The target is the molybdopterin synthase sulfur carrier subunit from Endopterygota, possibly a single domain of it.

Target sequence: MECQVRVLLFAKAREIAGVADDLVEIPRRIHPGELIEIIVQKYRLEDIKDNFILAVNQEFVGGSEALELKDNDEIAVIPPLSGGIYS

Starting nanobody, numbered sequentially along its chain: QVQLVESGGGMVQPGGSLRLSCAASGFTFSNYYMSWVRRAPGKGPEWVSVIARNKDSASYADSVEGRFTISRDNAKNTLYLQMNSLKPEDTALYYCARLGGGADEDPEDYWGQGTQVTVSS

All structures and binding outcomes here are computed; none has been measured.

## Trial 1: G100S

Which better describes the G100S variant: a stronger binder than the template (the best design so far), or a weaker one?

Prediction: Neither; it binds about equally well. In CDR3, Gly100 only grazes the target's Phe10 and Arg14. Ser100 forms a backbone-to-backbone hydrogen bond with target Ala11, to no evident benefit. The starting nanobody remains the template.

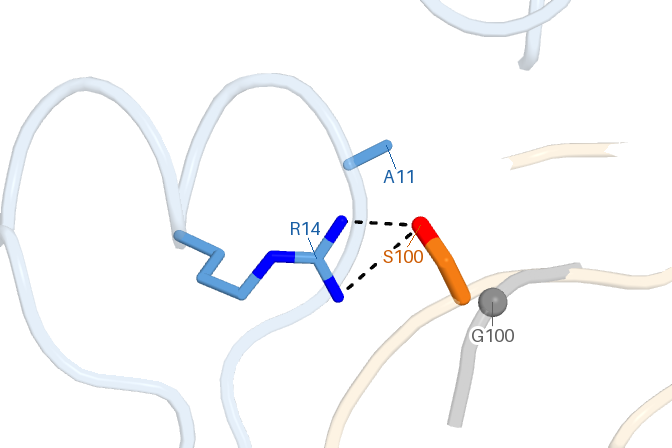
G100S beside target Ala11 and Arg14, with the old side chain in gray, the new one in orange and target residues in blue. Throughout, dashed lines are the polar contacts of just the one model drawn; only those that persist from model to model count as bonds in the text.

## Trial 2: R53H and A58I

R53H with A58I, both in CDR2: good idea or bad idea for binding?

Prediction: Bad idea; binding drops. His53 still touches target Gln58 but lacks arginine's backbone hydrogen bond to it and its salt bridge with target Glu74. These losses are plausible causes, since binder position 58 merely brushes target Phe60 either way. Neither edit is kept.

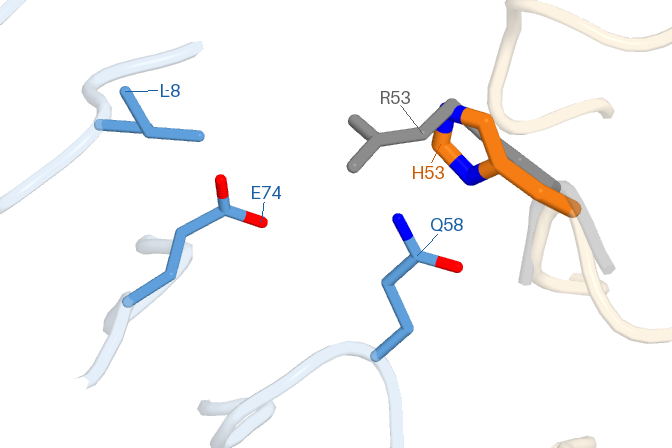
R53H with target Leu8, Gln58 and Glu74.

## Trial 3: S59I and P107E

Would S59I with P107E strengthen the binder's grip on the target?

Prediction: No, binding stays roughly where it was. In CDR2, Ile59 adds target Ile53 to serine's contact with Phe60, but binder Val50 loses Ile53. In CDR3, Glu107 trades proline's backbone hydrogen bond to target Arg14 for a salt bridge. The exchanges may cancel, and the template stands.

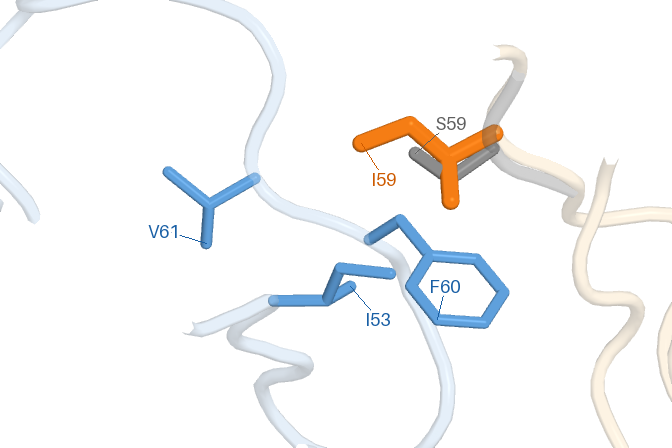
S59I with target Ile53, Phe60 and Val61.

## Trial 4: Y33F and D109G

What is your verdict on Y33F with D109G: a help, a hindrance, or neither?

Prediction: Neither, really. In CDR1, Phe33 keeps tyrosine's contacts with target Phe10, Phe60 and Ile78 and adds Gln58 and Ala76, suggesting the ring can fill this site without a hydroxyl. In CDR3, Gly109 gives up a faint contact with target Ala11. Neither edit is kept.

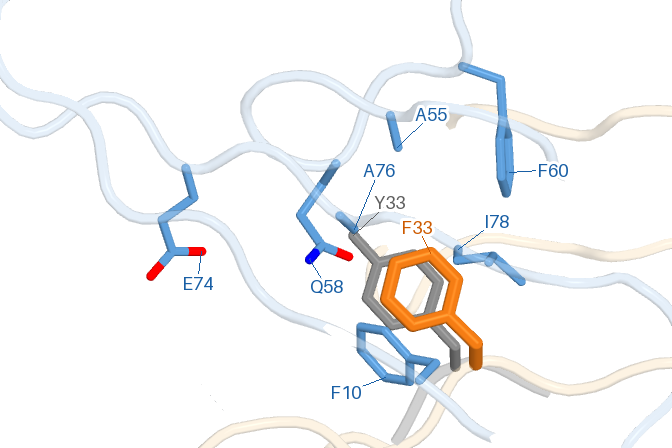
Y33F among target Phe10, Gln58, Phe60, Ala76 and Ile78.

## Trial 5: A52H and S59Y

Do A52H and S59Y make a stronger binder than the template, or a weaker one?

Prediction: A far weaker one. The small CDR2 residues Ala52 and Ser59 rest against target Gln58 and Phe60, respectively. Two rings might crowd this surface, but the variant cannot be placed reliably, so its contacts are unknown. Both edits are dropped.

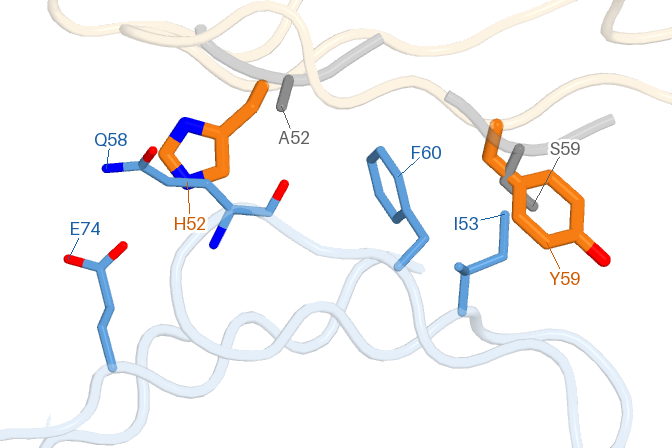
S59Y and A52H with target Ile53, Gln58 and Phe60.

## Trial 6: Y33M and D106W

Y33M with D106W: good idea or bad idea for binding?

Prediction: Bad idea; binding falls sharply. Methionine removes the ring lying against target Phe10, Phe60 and Ile78, while tryptophan adds bulk at a CDR3 position with no lasting target contact. No trustworthy bound structure emerges, and either edit could be responsible. The template stands.

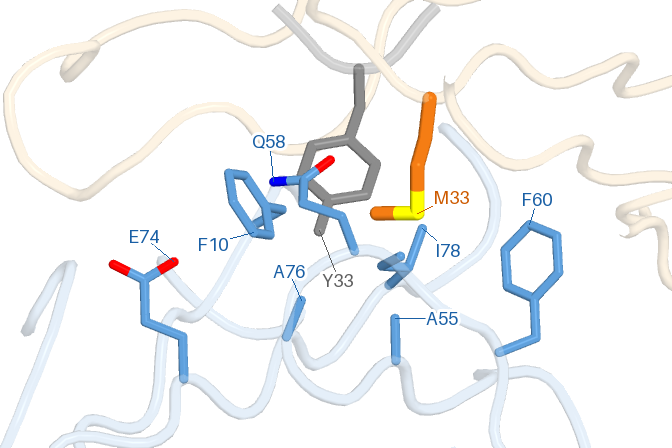
Y33M with target Phe10, Phe60 and Ile78.

## Trial 7: N54Q

Would N54Q strengthen the binder's grip?

Prediction: Yes, it strengthens binding. In CDR2, Gln54 keeps asparagine's backbone hydrogen bond to target Gln58. Elsewhere, binder Tyr33 gains target Ala76 and binder Leu99 gains target Phe10. The longer side chain may act indirectly, as its own contacts do not explain the gain. N54Q joins the template.

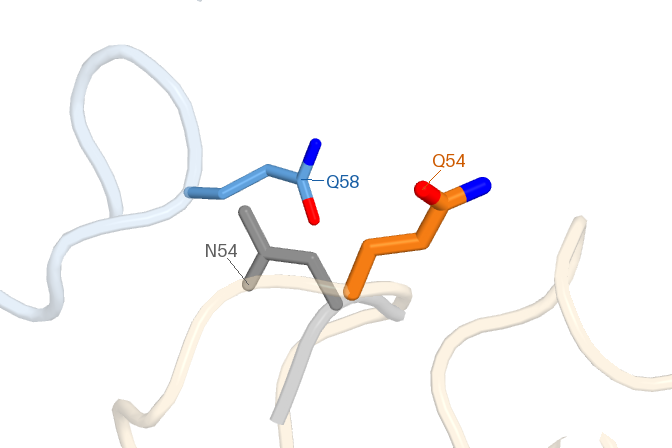
N54Q beside target Gln58.

## Trial 8: Y33F and A103E

Is Y33F with A103E a help, a hindrance, or neither for binding?

Prediction: A hindrance. Phe33 touches the same target residues as tyrosine. In CDR3, Glu103 loses alanine's backbone hydrogen bond to target Asp21 and forms a salt bridge with target Arg6, but sits near the target's negative Asp21 and Glu74. Repulsion may outweigh attraction, though the edit is not tested alone. Both edits are dropped.

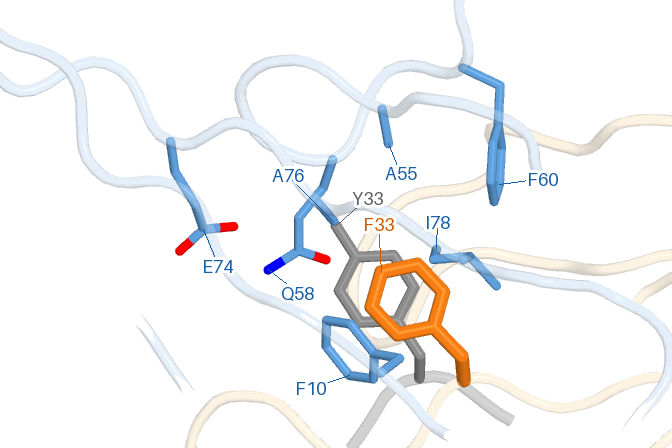
Y33F with target Phe10, Phe60, Ala76 and Ile78.

## Trial 9: A58Y and S59F

Which better describes the variant with A58Y and S59F: stronger than the template, or weaker?

Prediction: Weaker. Binder Tyr58, like alanine, only skims target Phe60. Phe59 keeps serine's contact with Phe60 and also reaches target Ile53. These contacts do not account for the decline. The template stands.

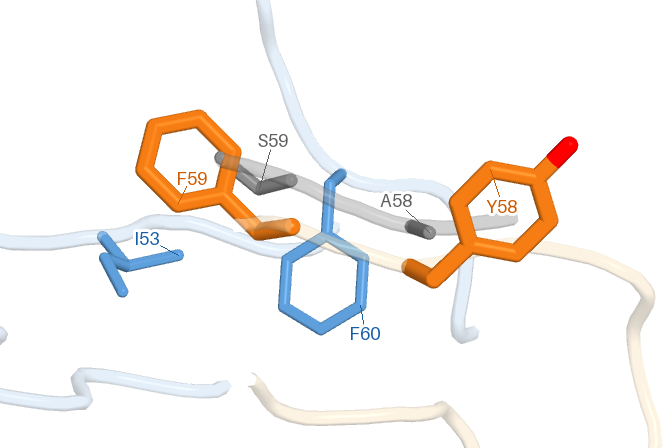
S59F and A58Y with target Ile53 and Phe60.

## Trial 10: L99P and D109N

L99P with D109N, both in CDR3: good idea or bad idea?

Prediction: Neither, really; binding holds steady. Pro99 retains leucine's contact with target Phe10 and adds Leu81, while position 109 stays peripheral. The loop gains backbone hydrogen bonds to target Leu9 and Ala11 but loses Pro107's bond to target Arg14, perhaps an even trade. Neither edit is kept.

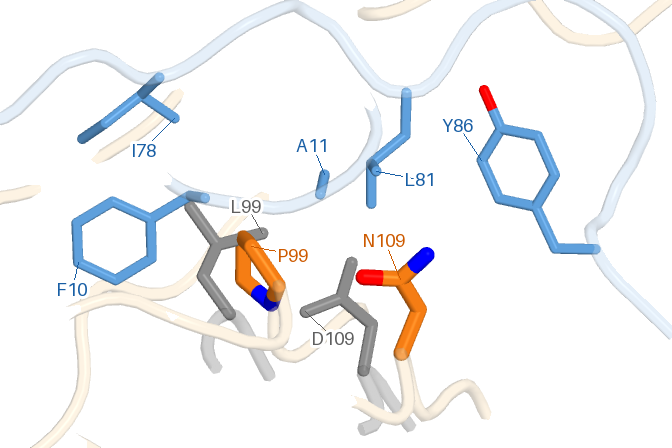
L99P and D109N with target Phe10, Ala11 and Leu81.

## Trial 11: Y33W and D106T

Would Y33W with D106T tighten the binder's grip?

Prediction: No, it weakens the grip. Trp33 keeps tyrosine's partners and extends to target Ala55 and Gln58. Binder position 106 has no stable target contact before or after, so the contacts leave the loss unexplained. The template stands.

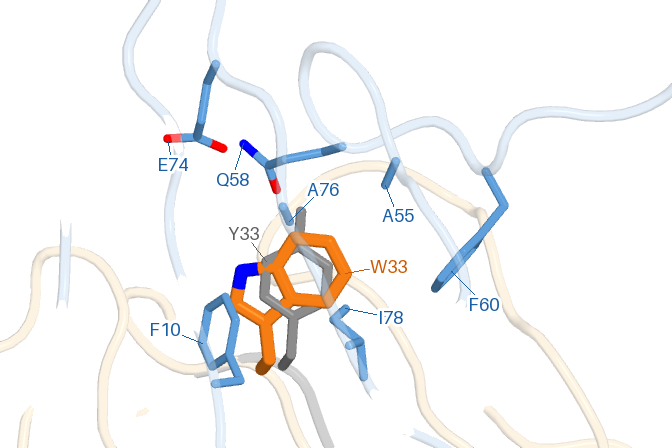
Y33W among target Phe10, Ala55, Gln58, Phe60 and Ile78.

## Trial 12: Y33W and G101P

What is your verdict on Y33W with G101P: a help, a hindrance, or neither?

Prediction: A help. Trp33 again reaches target Ala55 and Gln58. In CDR3, where Gly101 made only glancing contacts, Pro101 nestles against target Leu8, Phe10 and Ala20. The binder shifts, and its Glu105 forms a salt bridge with target Arg6. Comparison with trial 11 suggests that tryptophan's companion edit matters; proline may both stiffen the loop and cover nonpolar surface. Both edits join the template.

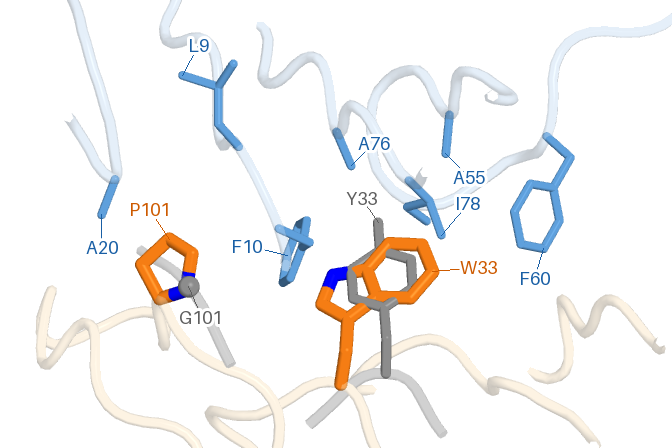
Y33W and G101P with target Phe10, Ala20, Ala55 and Phe60.

## Trial 13: P101V and P107L

Do P101V and P107L make a stronger binder than the template, or a weaker one?

Prediction: A much weaker one. Val101 holds target Phe10 but loses Leu8 and Ala20, and binder Glu105 loses its salt bridge. Leu107 preserves the backbone hydrogen bond to target Arg14. That points toward position 101, although removing either proline could loosen the loop. Both edits are dropped.

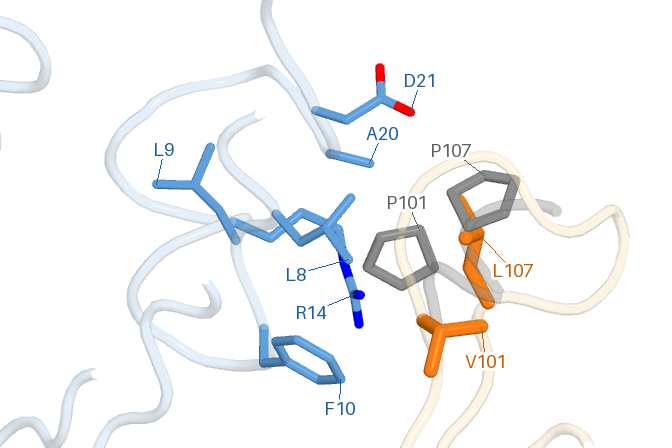
P101V and P107L with target Leu8, Phe10, Arg14 and Ala20.

## Trial 14: R53H and G100D

R53H with G100D: good idea or bad idea for binding?

Prediction: Bad idea; binding drops steeply. His53 hydrogen-bonds to target Gln58 but, being shorter than arginine and mostly neutral, again lacks the salt bridge with target Glu74. Asp100 swaps glycine's backbone hydrogen bond to target Arg14 for a salt bridge. The binder also shifts, and its Pro101 leaves target Leu8 and Ala20. Both edits may contribute, and neither is kept.

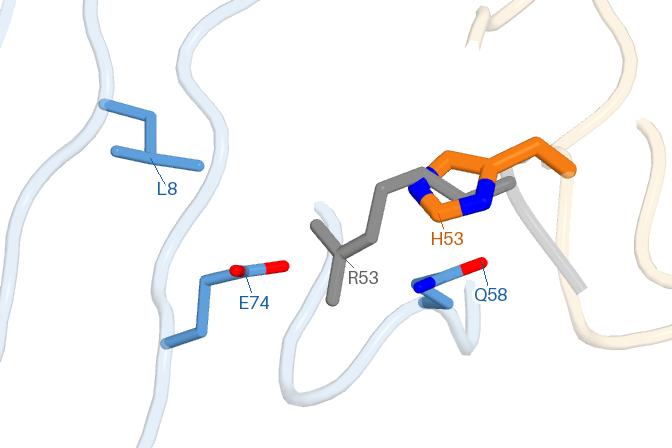
R53H beside target Leu8, Gln58 and Glu74.

## Trial 15: A103L and E108R

Would A103L with E108R, both in CDR3, strengthen the grip?

Prediction: Yes, binding strengthens. Ala103 lightly touches target Arg6, whereas Leu103 lightly touches target Glu74. Position 108 makes no steady target contact with either charge. Binder Glu105 loses both its salt bridge with Arg6 and an unfavorable approach to target Asp21. The contacts offer no clear explanation. Both edits join the template.

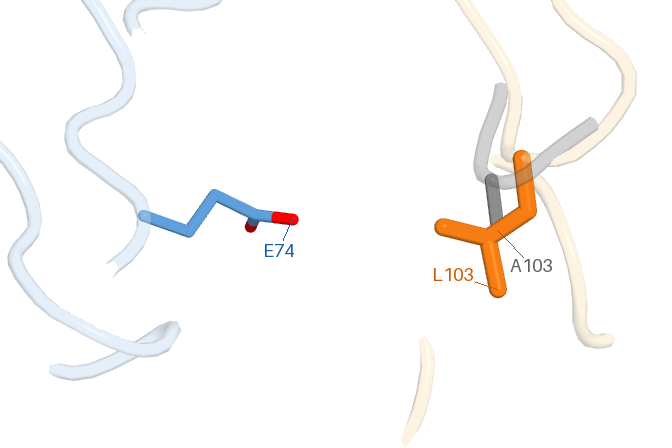
A103L beside target Glu74.

## Trial 16: W33L and Q54N

Is W33L with Q54N a help, a hindrance, or neither for binding?

Prediction: A major hindrance. Of tryptophan's broad footprint, Leu33 retains only target Phe10. Asn54 loses the backbone hydrogen bond to target Gln58. The missing ring probably matters, but the pair also undoes the favorable edit of trial 7. The template stands.

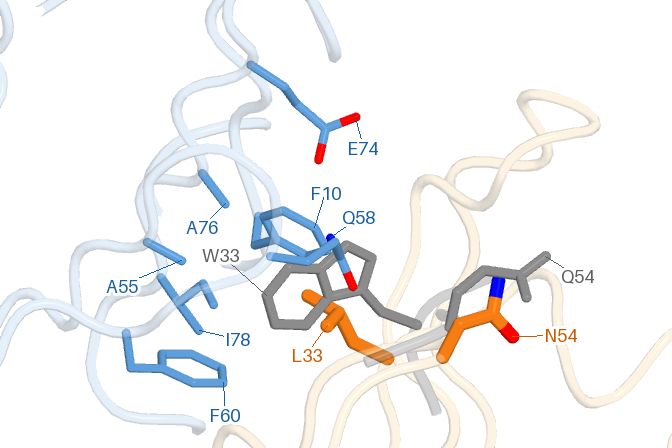
W33L and Q54N with target Phe10, Gln58, Phe60 and Ile78.

## Trial 17: L103G

Which better describes the L103G variant: a stronger binder than the template, or a weaker one?

Prediction: A weaker one. A faint contact with target Glu74 gives way to a faint one with target Arg6, which explains little. Glycine may leave CDR3 too flexible. Leu103 stays.

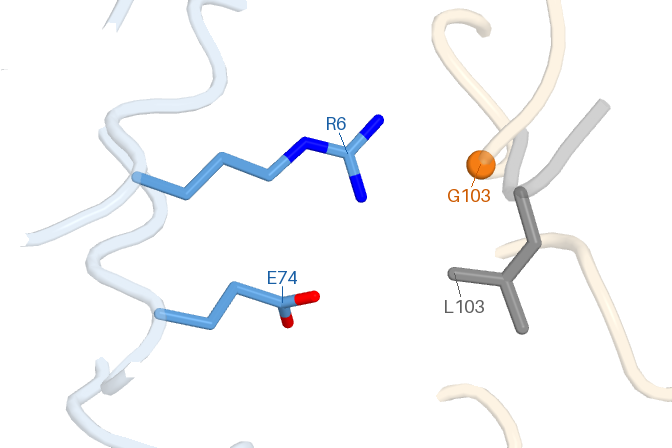
L103G with target Arg6 and Glu74.

## The resulting design

The overall best design carries Y33W, N54Q, G101P, A103L and E108R. It is predicted to bind far better than the starting nanobody, with a confidently modelled interface.

Final sequence: QVQLVESGGGMVQPGGSLRLSCAASGFTFSNYWMSWVRRAPGKGPEWVSVIARQKDSASYADSVEGRFTISRDNAKNTLYLQMNSLKPEDTALYYCARLGPGLDEDPRDYWGQGTQVTVSS

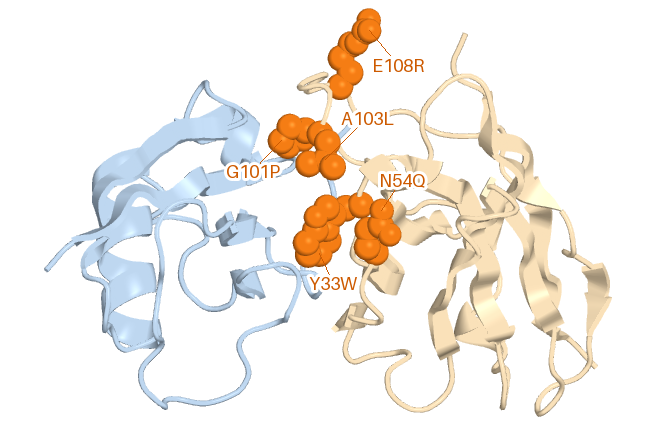
The final complex, with the target in pale blue, the binder in pale orange and side chains that differ from the start as orange spheres.

## What this target wants

The predictions favor an aromatic ring at binder position 33, against the target's nonpolar patch of Phe10, Phe60, Ala76 and Ile78. Tryptophan reaches furthest, though its gain appears only alongside Pro101, which covers target Leu8, Phe10 and Ala20.

Around this core, they favor arginine at binder position 53 to pair with target Glu74, glutamine at 54 beside target Gln58, and small residues at 52 and 59. Binder Gly100, Pro107 and Asp109 engage target Arg14, binder Lys55 pairs with target Glu59, and framework Trp47 lies against target Leu81 and Ile85. At binder position 103, leucine is preferred to glycine; Arg108's separate contribution is unknown.

The changes to avoid, judging from paired edits, are a nonaromatic residue at 33, histidine at 53, added rings at 52, 58 and 59, glutamate at 103, and replacing Pro101 and Pro107 together. Extra contacts or a new salt bridge do not by themselves ensure better predicted binding.